The target is the N-terminal domain of a BRO family protein.

Target sequence: MTTVEFICTASSRTIRGRLEGNAAWFEFHQVAHLYGVKREQAAKLLRQVGATGEIDLATDVRQADHRGHLLSHRAVVAVGYHMNYGRATAFRRWCAEFAALLHKNAS

Starting minibinder: MSKKIREYFEPKKTKEERKIYINAFEAGDNPELKEKLIKLFKKDYGKLKELKKEAEGDPSDEKIVNLNLSKLKEDMRLYLSPEEVEEVLKSN

A model of the two together, with the target as the first chain:
């Protein structure tokens, strides 16, 4: 099981995710923490980006056990574009560093 | 900061442009997505070159535009081959 860590240098905030299947997965509270918003605002925007088709909620969101939802790296970027474009862009760029691991060995 | 520069940095990408960036990690395995990403980079590069002309003579604006040109080039190198990057840089 591979764990990845994003450090947002502008805010000194750190979030952790896990590489699993074809995506990195982040707990919802970490996404709200990354963008400096309340969970309620992040949840509203997650439903919005699902409704617009920017992401597919069936593939980019999972129900974790009792800890709430897990968001794929795609969902983290998509939600962030509506809250904090700069942090979402930094996160997207960081994701490119592990993209080869996600795609070349997925099968 | 001039109005044009402020408007560029307001995060108003279209839904289709956002979807391209959201999925950019997959461009190496998807030629259609790669083509869309190159076109989007050409568009953004062209806009930044226009802003560079608008920023001449204003050190604060020049610094902001040059920083974003550098960031865009770094972004291109994450997803594109050197030849593809040159294609974008030669555009416009």
């Amino acid at each position: 099981m591979t764990t990845v860590e994003f450090i947002c240098t502008a805010s000194s905030r750190t979030i952790r995710g896990r590489l699993e299947g074809n995506a990195a997965w982040f707990e919802f509270h970490q996404v709200a923490h990354l963008y400096g918003v309340k969970r309620e605002q992040a949840a509203k925007l997650l439903r919005q980006v699902g409704a617009t088709g920017e992401i597919d909620l069936a593939t980019d969101v999972r129900q974790a056990d009792h800890r709430g939802h897990l968001l794929s790296h795609r969902a983290v970027v998509a939600v962030g574009y509506h809250m904090n474009y700069g942090r979402a862009t930094a996160f997207r760029r960081w994701c490119a560093e592990f993209a080869a691991l996600l795609h070349k060995n997925a099968s | 900061m001039s109005k044009k520069i402020r408007e560029y940095f307001e995060p108003k990408k279209t839904k289709e442009e956002r979807k391209i960036y959201i999925n950019a990690f997959e461009a190496g395995d998807n030629p259609e997505l790669k083509e869309k990403l190159i076109k989007l980079f050409k568009k953004d590069y062209g806009k930044l070159k226009e802003l560079k002309k608008e920023a001449e003579g204003d050190p604060s604006d020049e610094k902001i535009v040059n920083l974003n040109l550098s960031k865009l080039k770094e972004d291109m190198r994450l997803y594109l081959s050197p030849e593809e990057v040159e294609e974008v840089l030669k555009s416009n």

All the structures and binding outcomes described here come from computation, and none has been measured.

The first trial, I22->L, is predicted to destabilize the complex greatly. In helix 2 of the binder, I22 rests against the target's R74, A78 and Y81, but with leucine no reliable pose emerges. The two side chains are equally large and similarly hydrophobic, so the site probably depends on isoleucine's branching close to the backbone. The starting design remains the current lead.

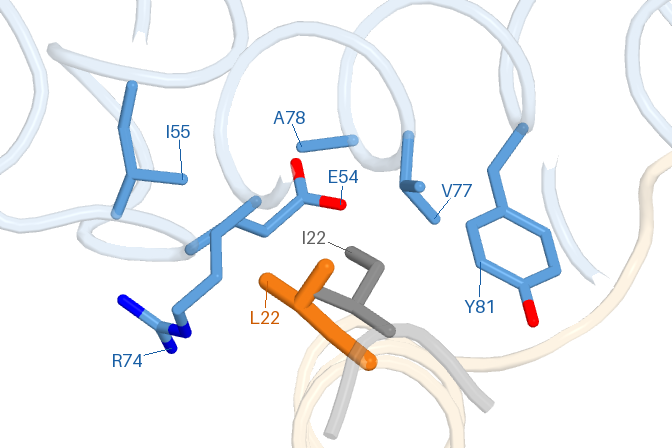
I22->L is shown near the target's R74, A78 and Y81, with the old side chain gray, the new one orange and target residues blue. In every panel, a dashed line is a polar contact in that particular model; only those that persist from model to model count as bonds in the text.

Y79->W, in helix 4, is predicted to destabilize the complex. The tyrosine hydrogen-bonds to the target's R92, whereas tryptophan lies against the target's A96. A new hydrogen bond from binder N23 to target R74 apparently does not compensate, and the tyrosine stays.

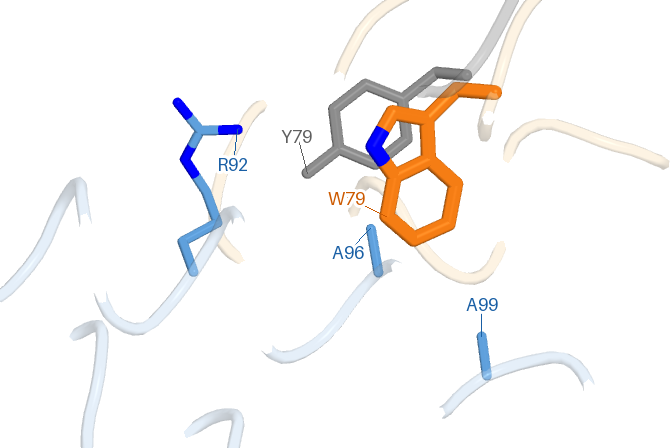
Y79->W is shown with the target's R92, A96 and A99.

With K12->P, the prediction is a more stable complex. The lysine, in the loop before helix 2, has no lasting contact with the target. Proline settles against the target's Y85, while binder K13 gives up its own contact there. Proline rings pair well with aromatic faces, and the restricted backbone may also steady the loop. This design becomes the current lead.

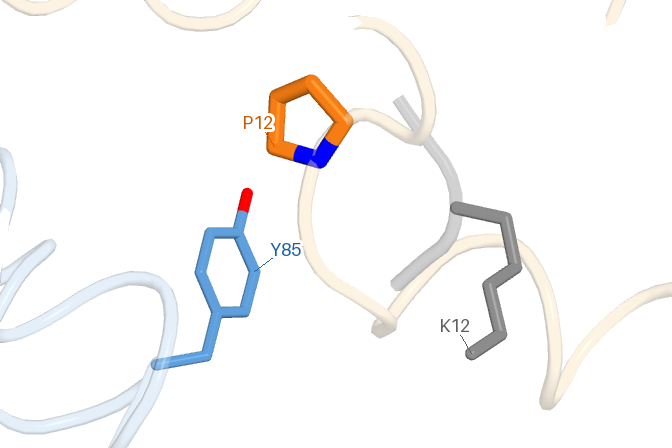
K12->P is shown beside the target's Y85, with the old binder laid onto the new pose.

The pair F9->H/P12->R is predicted to destabilize the complex and is dropped. F9 only grazes the target's Y85 and P12 sits against it, but neither replacement holds a contact. Binder N23 gains a hydrogen bond to target R74. Losing the proline is a plausible cause, though the two substitutions cannot be separated here.

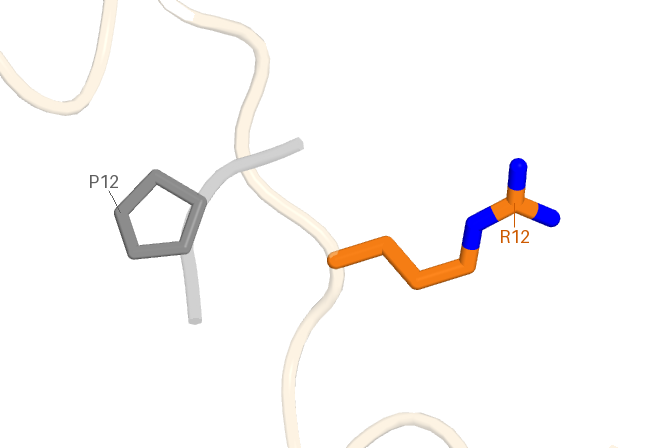
P12->R is shown with the old binder laid onto the new pose and no target residue near enough to draw.

Together, F25->L/K71->N are predicted to stabilize the complex. In the current lead, F25 of helix 2 leans on the target's H73 and R74; leucine instead meets the target's C95, A96 and A99. An aliphatic side chain may suit this patch of small, nonpolar residues. Position 71, in helix 4, just brushes the target's R93 before and after, although removing a positive charge near an arginine could help. Neither substitution can be credited alone, and both enter the current lead.

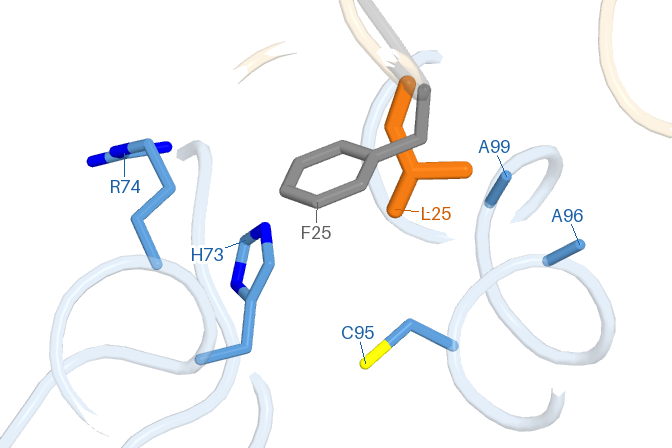
F25->L is shown among the target's H73, R74, C95, A96 and A99.

For P11->K, a less stable complex is predicted. P11 lies against the target's Y85, and lysine finds no steady partner. Binder P12 also leaves Y85, although binder K13 returns to it and other contacts shift. The adjacent prolines seem to work as a unit, and both are retained.

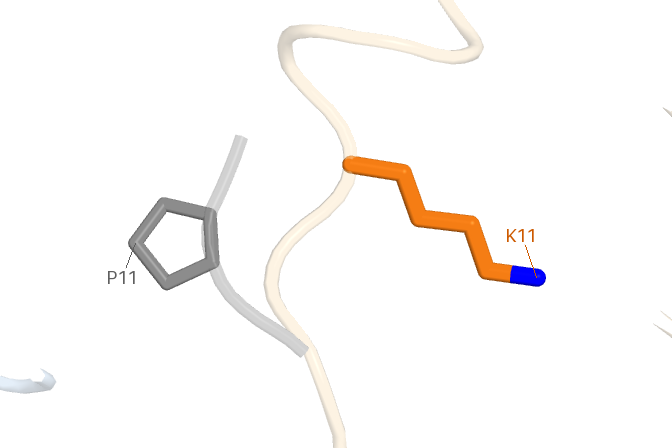
P11->K is shown with the old binder laid onto the new pose and no target residue within drawing range.

E10->R/D75->E is predicted to destabilize the complex, so the current lead stands. Loop position 10 remains at the fringe of the target's Y85. In helix 4, glutamate preserves D75's salt bridges to the target's R92 and R93, but binder L78 loses its contact with R93 and binder Y79 its hydrogen bond to R92. The longer acid may disturb this cluster, though the arginine could also be responsible.

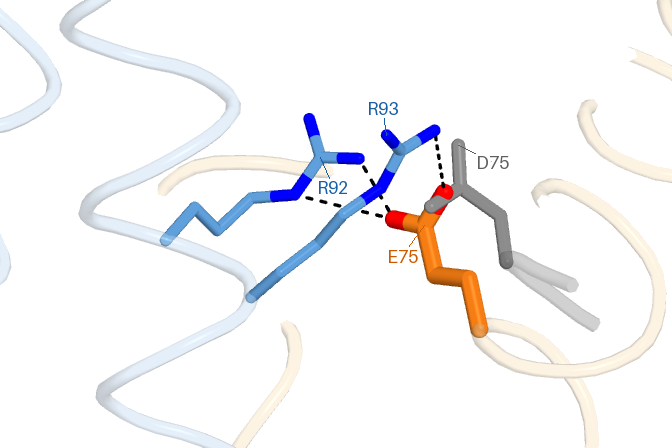
D75->E is shown with the target's R92 and R93.

Y21->Q is predicted to destabilize the complex severely. The tyrosine, in helix 2, lies against the target's Y81 and R92. Glutamine still touches R92 and hydrogen-bonds to Y81, and binder E10 picks up contacts with the target's Y85, T89 and R92. However, both binder prolines come off Y85, and binder K15 loses its hydrogen bond to the target's T52 backbone. These polar gains seem a poor exchange for a broad aromatic ring, and Y21 stays.

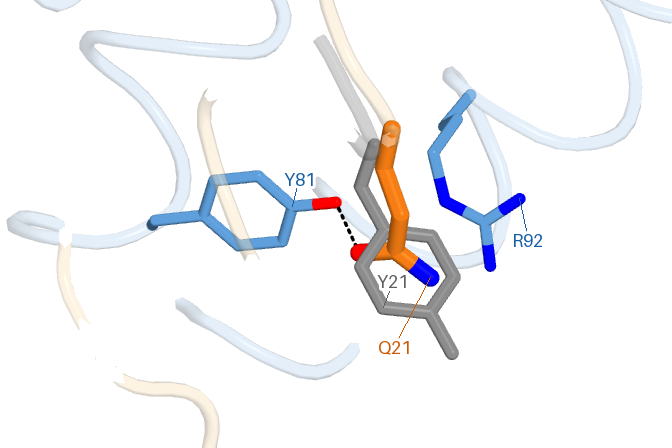
Y21->Q is shown with the target's Y81 and R92.

At the same position, Y21->E also brings a large predicted loss of stability and is discarded. Glutamate hydrogen-bonds to the target's Y81 and adds a salt bridge to its R92, yet binder P11, K15 and L78 each lose a contact. Taken with the glutamine result, this suggests that ring packing matters more here than complementary charge.

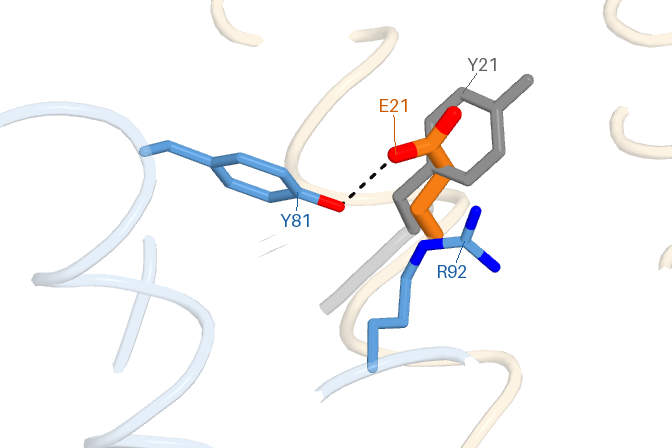
Y21->E is shown beside the target's Y81 and R92.

P12->I is predicted to leave the complex far less stable. Isoleucine does not maintain proline's contact with the target's Y85, and the pose shifts, taking binder P11 off Y85 and binder Y21 off the target's R92. Since lysine and arginine also miss Y85 from this position, proline's shape probably matters more than hydrophobicity alone. P12 is kept.

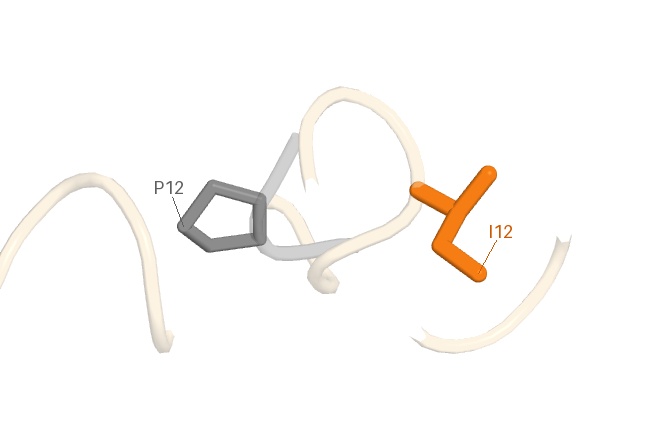
P12->I is shown with the old binder laid onto the new pose and no target residue close enough to include.

R18->H, in helix 2, is predicted to destabilize the complex sharply. Arginine lies along the target's E54 and Y81 and forms a salt bridge with E54. Histidine is shorter and mostly uncharged, which may explain why the variant has no dependable pose. The current lead is unchanged.

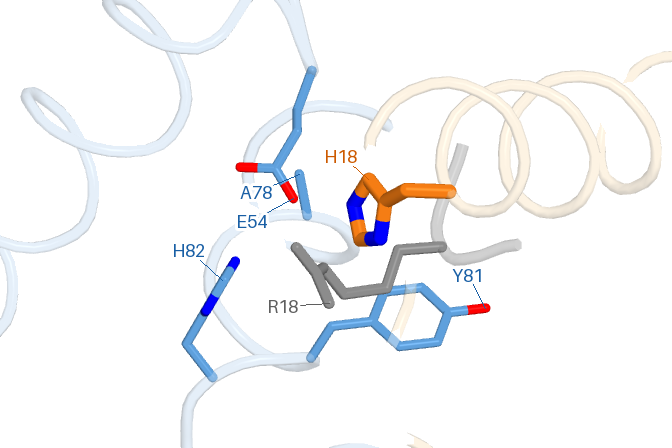
R18->H is shown with the target's E54, A78, Y81 and H82.

The substitution E10->L is predicted to stabilize the complex. Both side chains only skim the target's Y85, so the contacts do not explain the gain. Leucine is carried into the current lead.

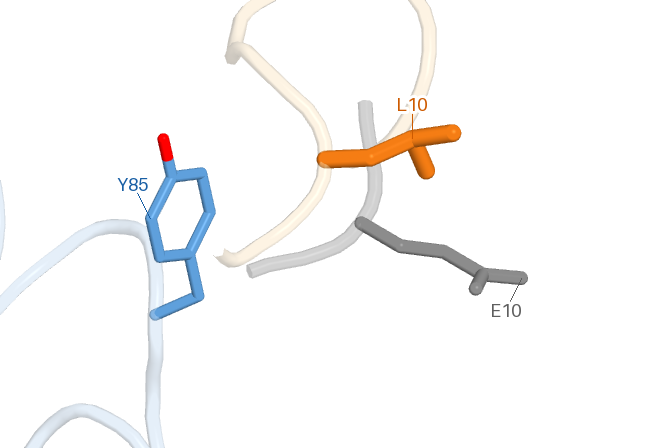
E10->L is shown near the target's Y85.

With E26->W, predicted stability falls steeply. The glutamate, in helix 2, forms a salt bridge with the target's R74, while tryptophan turns to the target's N22, A23 and H73. Despite some gains elsewhere, binder Y21 loses target Y81 and binder K15 loses its hydrogen bond to target T52. The added bulk apparently cannot replace the charge pair, and E26 remains.

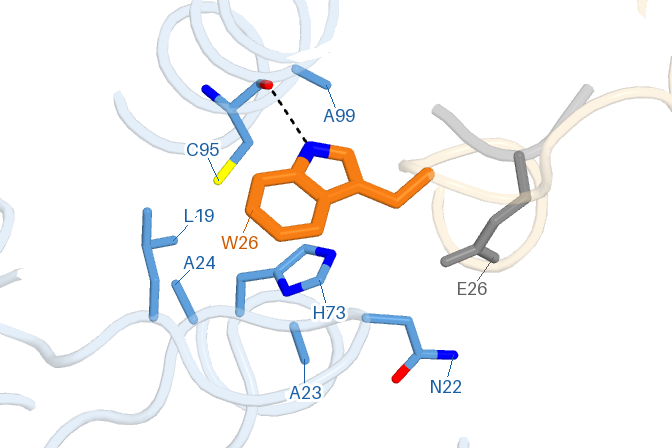
E26->W is shown with target residues including N22, A23 and H73.

Y79->P is predicted to destabilize the complex greatly and is set aside. The hydrogen bond to the target's R92 disappears, and proline holds no target contact. Binder K15 and Y21 also lose interactions. Besides lacking the hydroxyl, proline may distort helix 4, a risk it poses less in a loop.

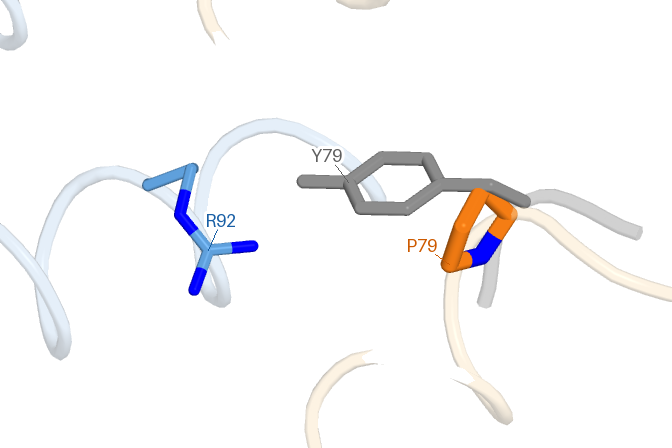
Y79->P is shown with the target's R92.

For K15->Y, the prediction is a much less stable complex. This helix 2 lysine hydrogen-bonds to the backbone of the target's T52 and lies against its E54. Tyrosine keeps only the E54 contact, and gains by binder N23, L25 and E26 do not offset the change. A flexible, positive donor seems better suited to this acidic spot, so K15 stays.

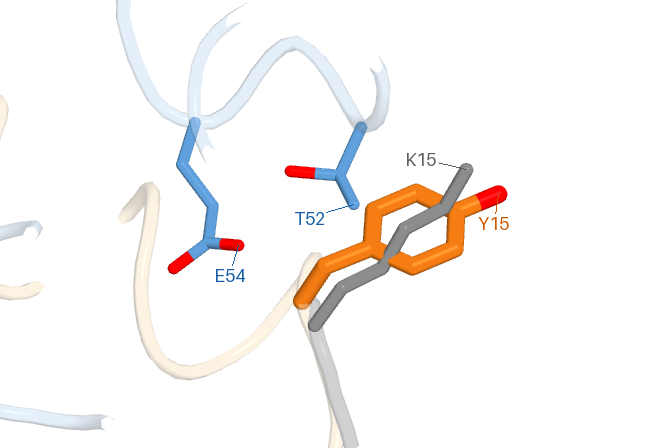
K15->Y is shown beside the target's T52 and E54.

K19->E/I22->K is predicted to destabilize the complex severely and is not adopted. K19, in helix 2, normally touches the target's G53 and E54, and I22 its R74, A78 and Y81; the variant has no trustworthy pose. Each substitution places a charge near a like charge, and one also removes hydrophobic packing, so either could be at fault.

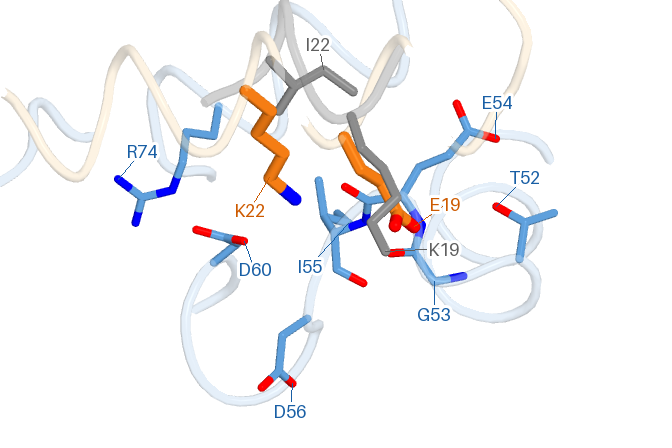
K19->E/I22->K is laid onto the earlier design's pose, with target residues including G53, E54 and R74.

R18->E/K19->E likewise gives a far less stable predicted complex, again without a reliable pose. In the current lead, R18 reaches the target's E54, Y81 and H82, while K19 meets its G53 and E54. Reversing both charges removes the salt bridge and probably repels E54, though each substitution's share is unknown. Both basic residues are kept.

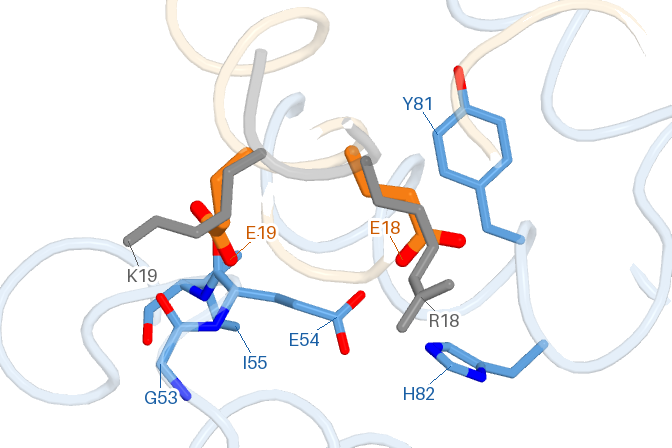
R18->E/K19->E is laid onto the earlier design's pose, with the target's G53, E54, Y81 and H82.

Y79->F is predicted to destabilize the complex strongly. Lacking only the hydroxyl, phenylalanine loses the hydrogen bond to the target's R92 and rests on its A96, while binder L78 comes off the target's R93. All three replacements of Y79 lose that bond, which points to the hydroxyl as essential to its role. The current lead keeps tyrosine.

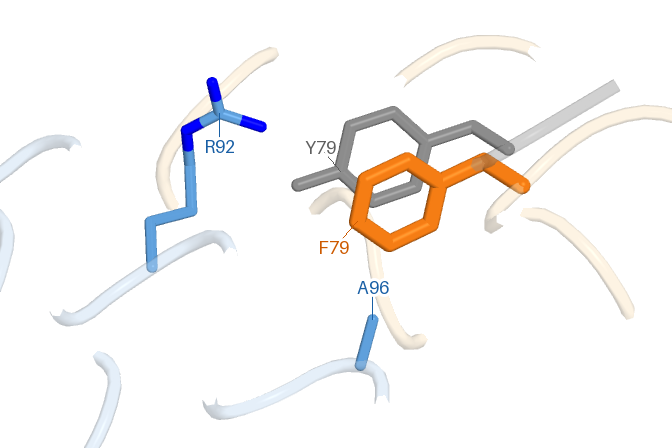
Y79->F is shown with the target's R92 and A96.

The best design overall carries E10->L/K12->P/F25->L/K71->N and is predicted, with a confidently modelled interface, to form a far more stable complex than the starting design.

Final sequence: MSKKIREYFLPPKTKEERKIYINALEAGDNPELKEKLIKLFKKDYGKLKELKKEAEGDPSDEKIVNLNLSNLKEDMRLYLSPEEVEEVLKSN

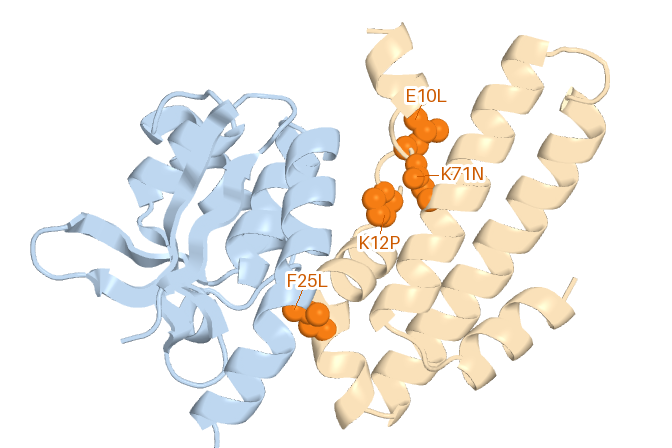
The whole final complex is shown with the target pale blue, the binder pale orange and side chains that differ from the start as orange spheres.

The predictions favor a binder that covers the target's Y81 and Y85 with rings and well-fitted nonpolar groups: prolines at binder positions 11 and 12, tyrosine at 21 and isoleucine at 22. Leucine at binder position 25 suits the target's C95 and A96, although it was tested only alongside asparagine at 71. Leucine is also favored at 10, for unclear reasons.

Around that core, the predictions favor complementary polar groups. Binder K15, R18 and K19 face the target's T52 to E54 stretch, and binder E26 pairs with target R74. Binder D75 bridges the target's R92 and R93, supported by packing from binder L78 and a hydrogen bond from binder Y79.

The predictions argue against acids facing the target's E54, against replacing either loop proline, and against trading binder Y21 for a glutamine or glutamate or binder E26 for a bulky ring. Even conservative substitutions, such as leucine at binder position 22 or phenylalanine at 79, carry a large predicted cost.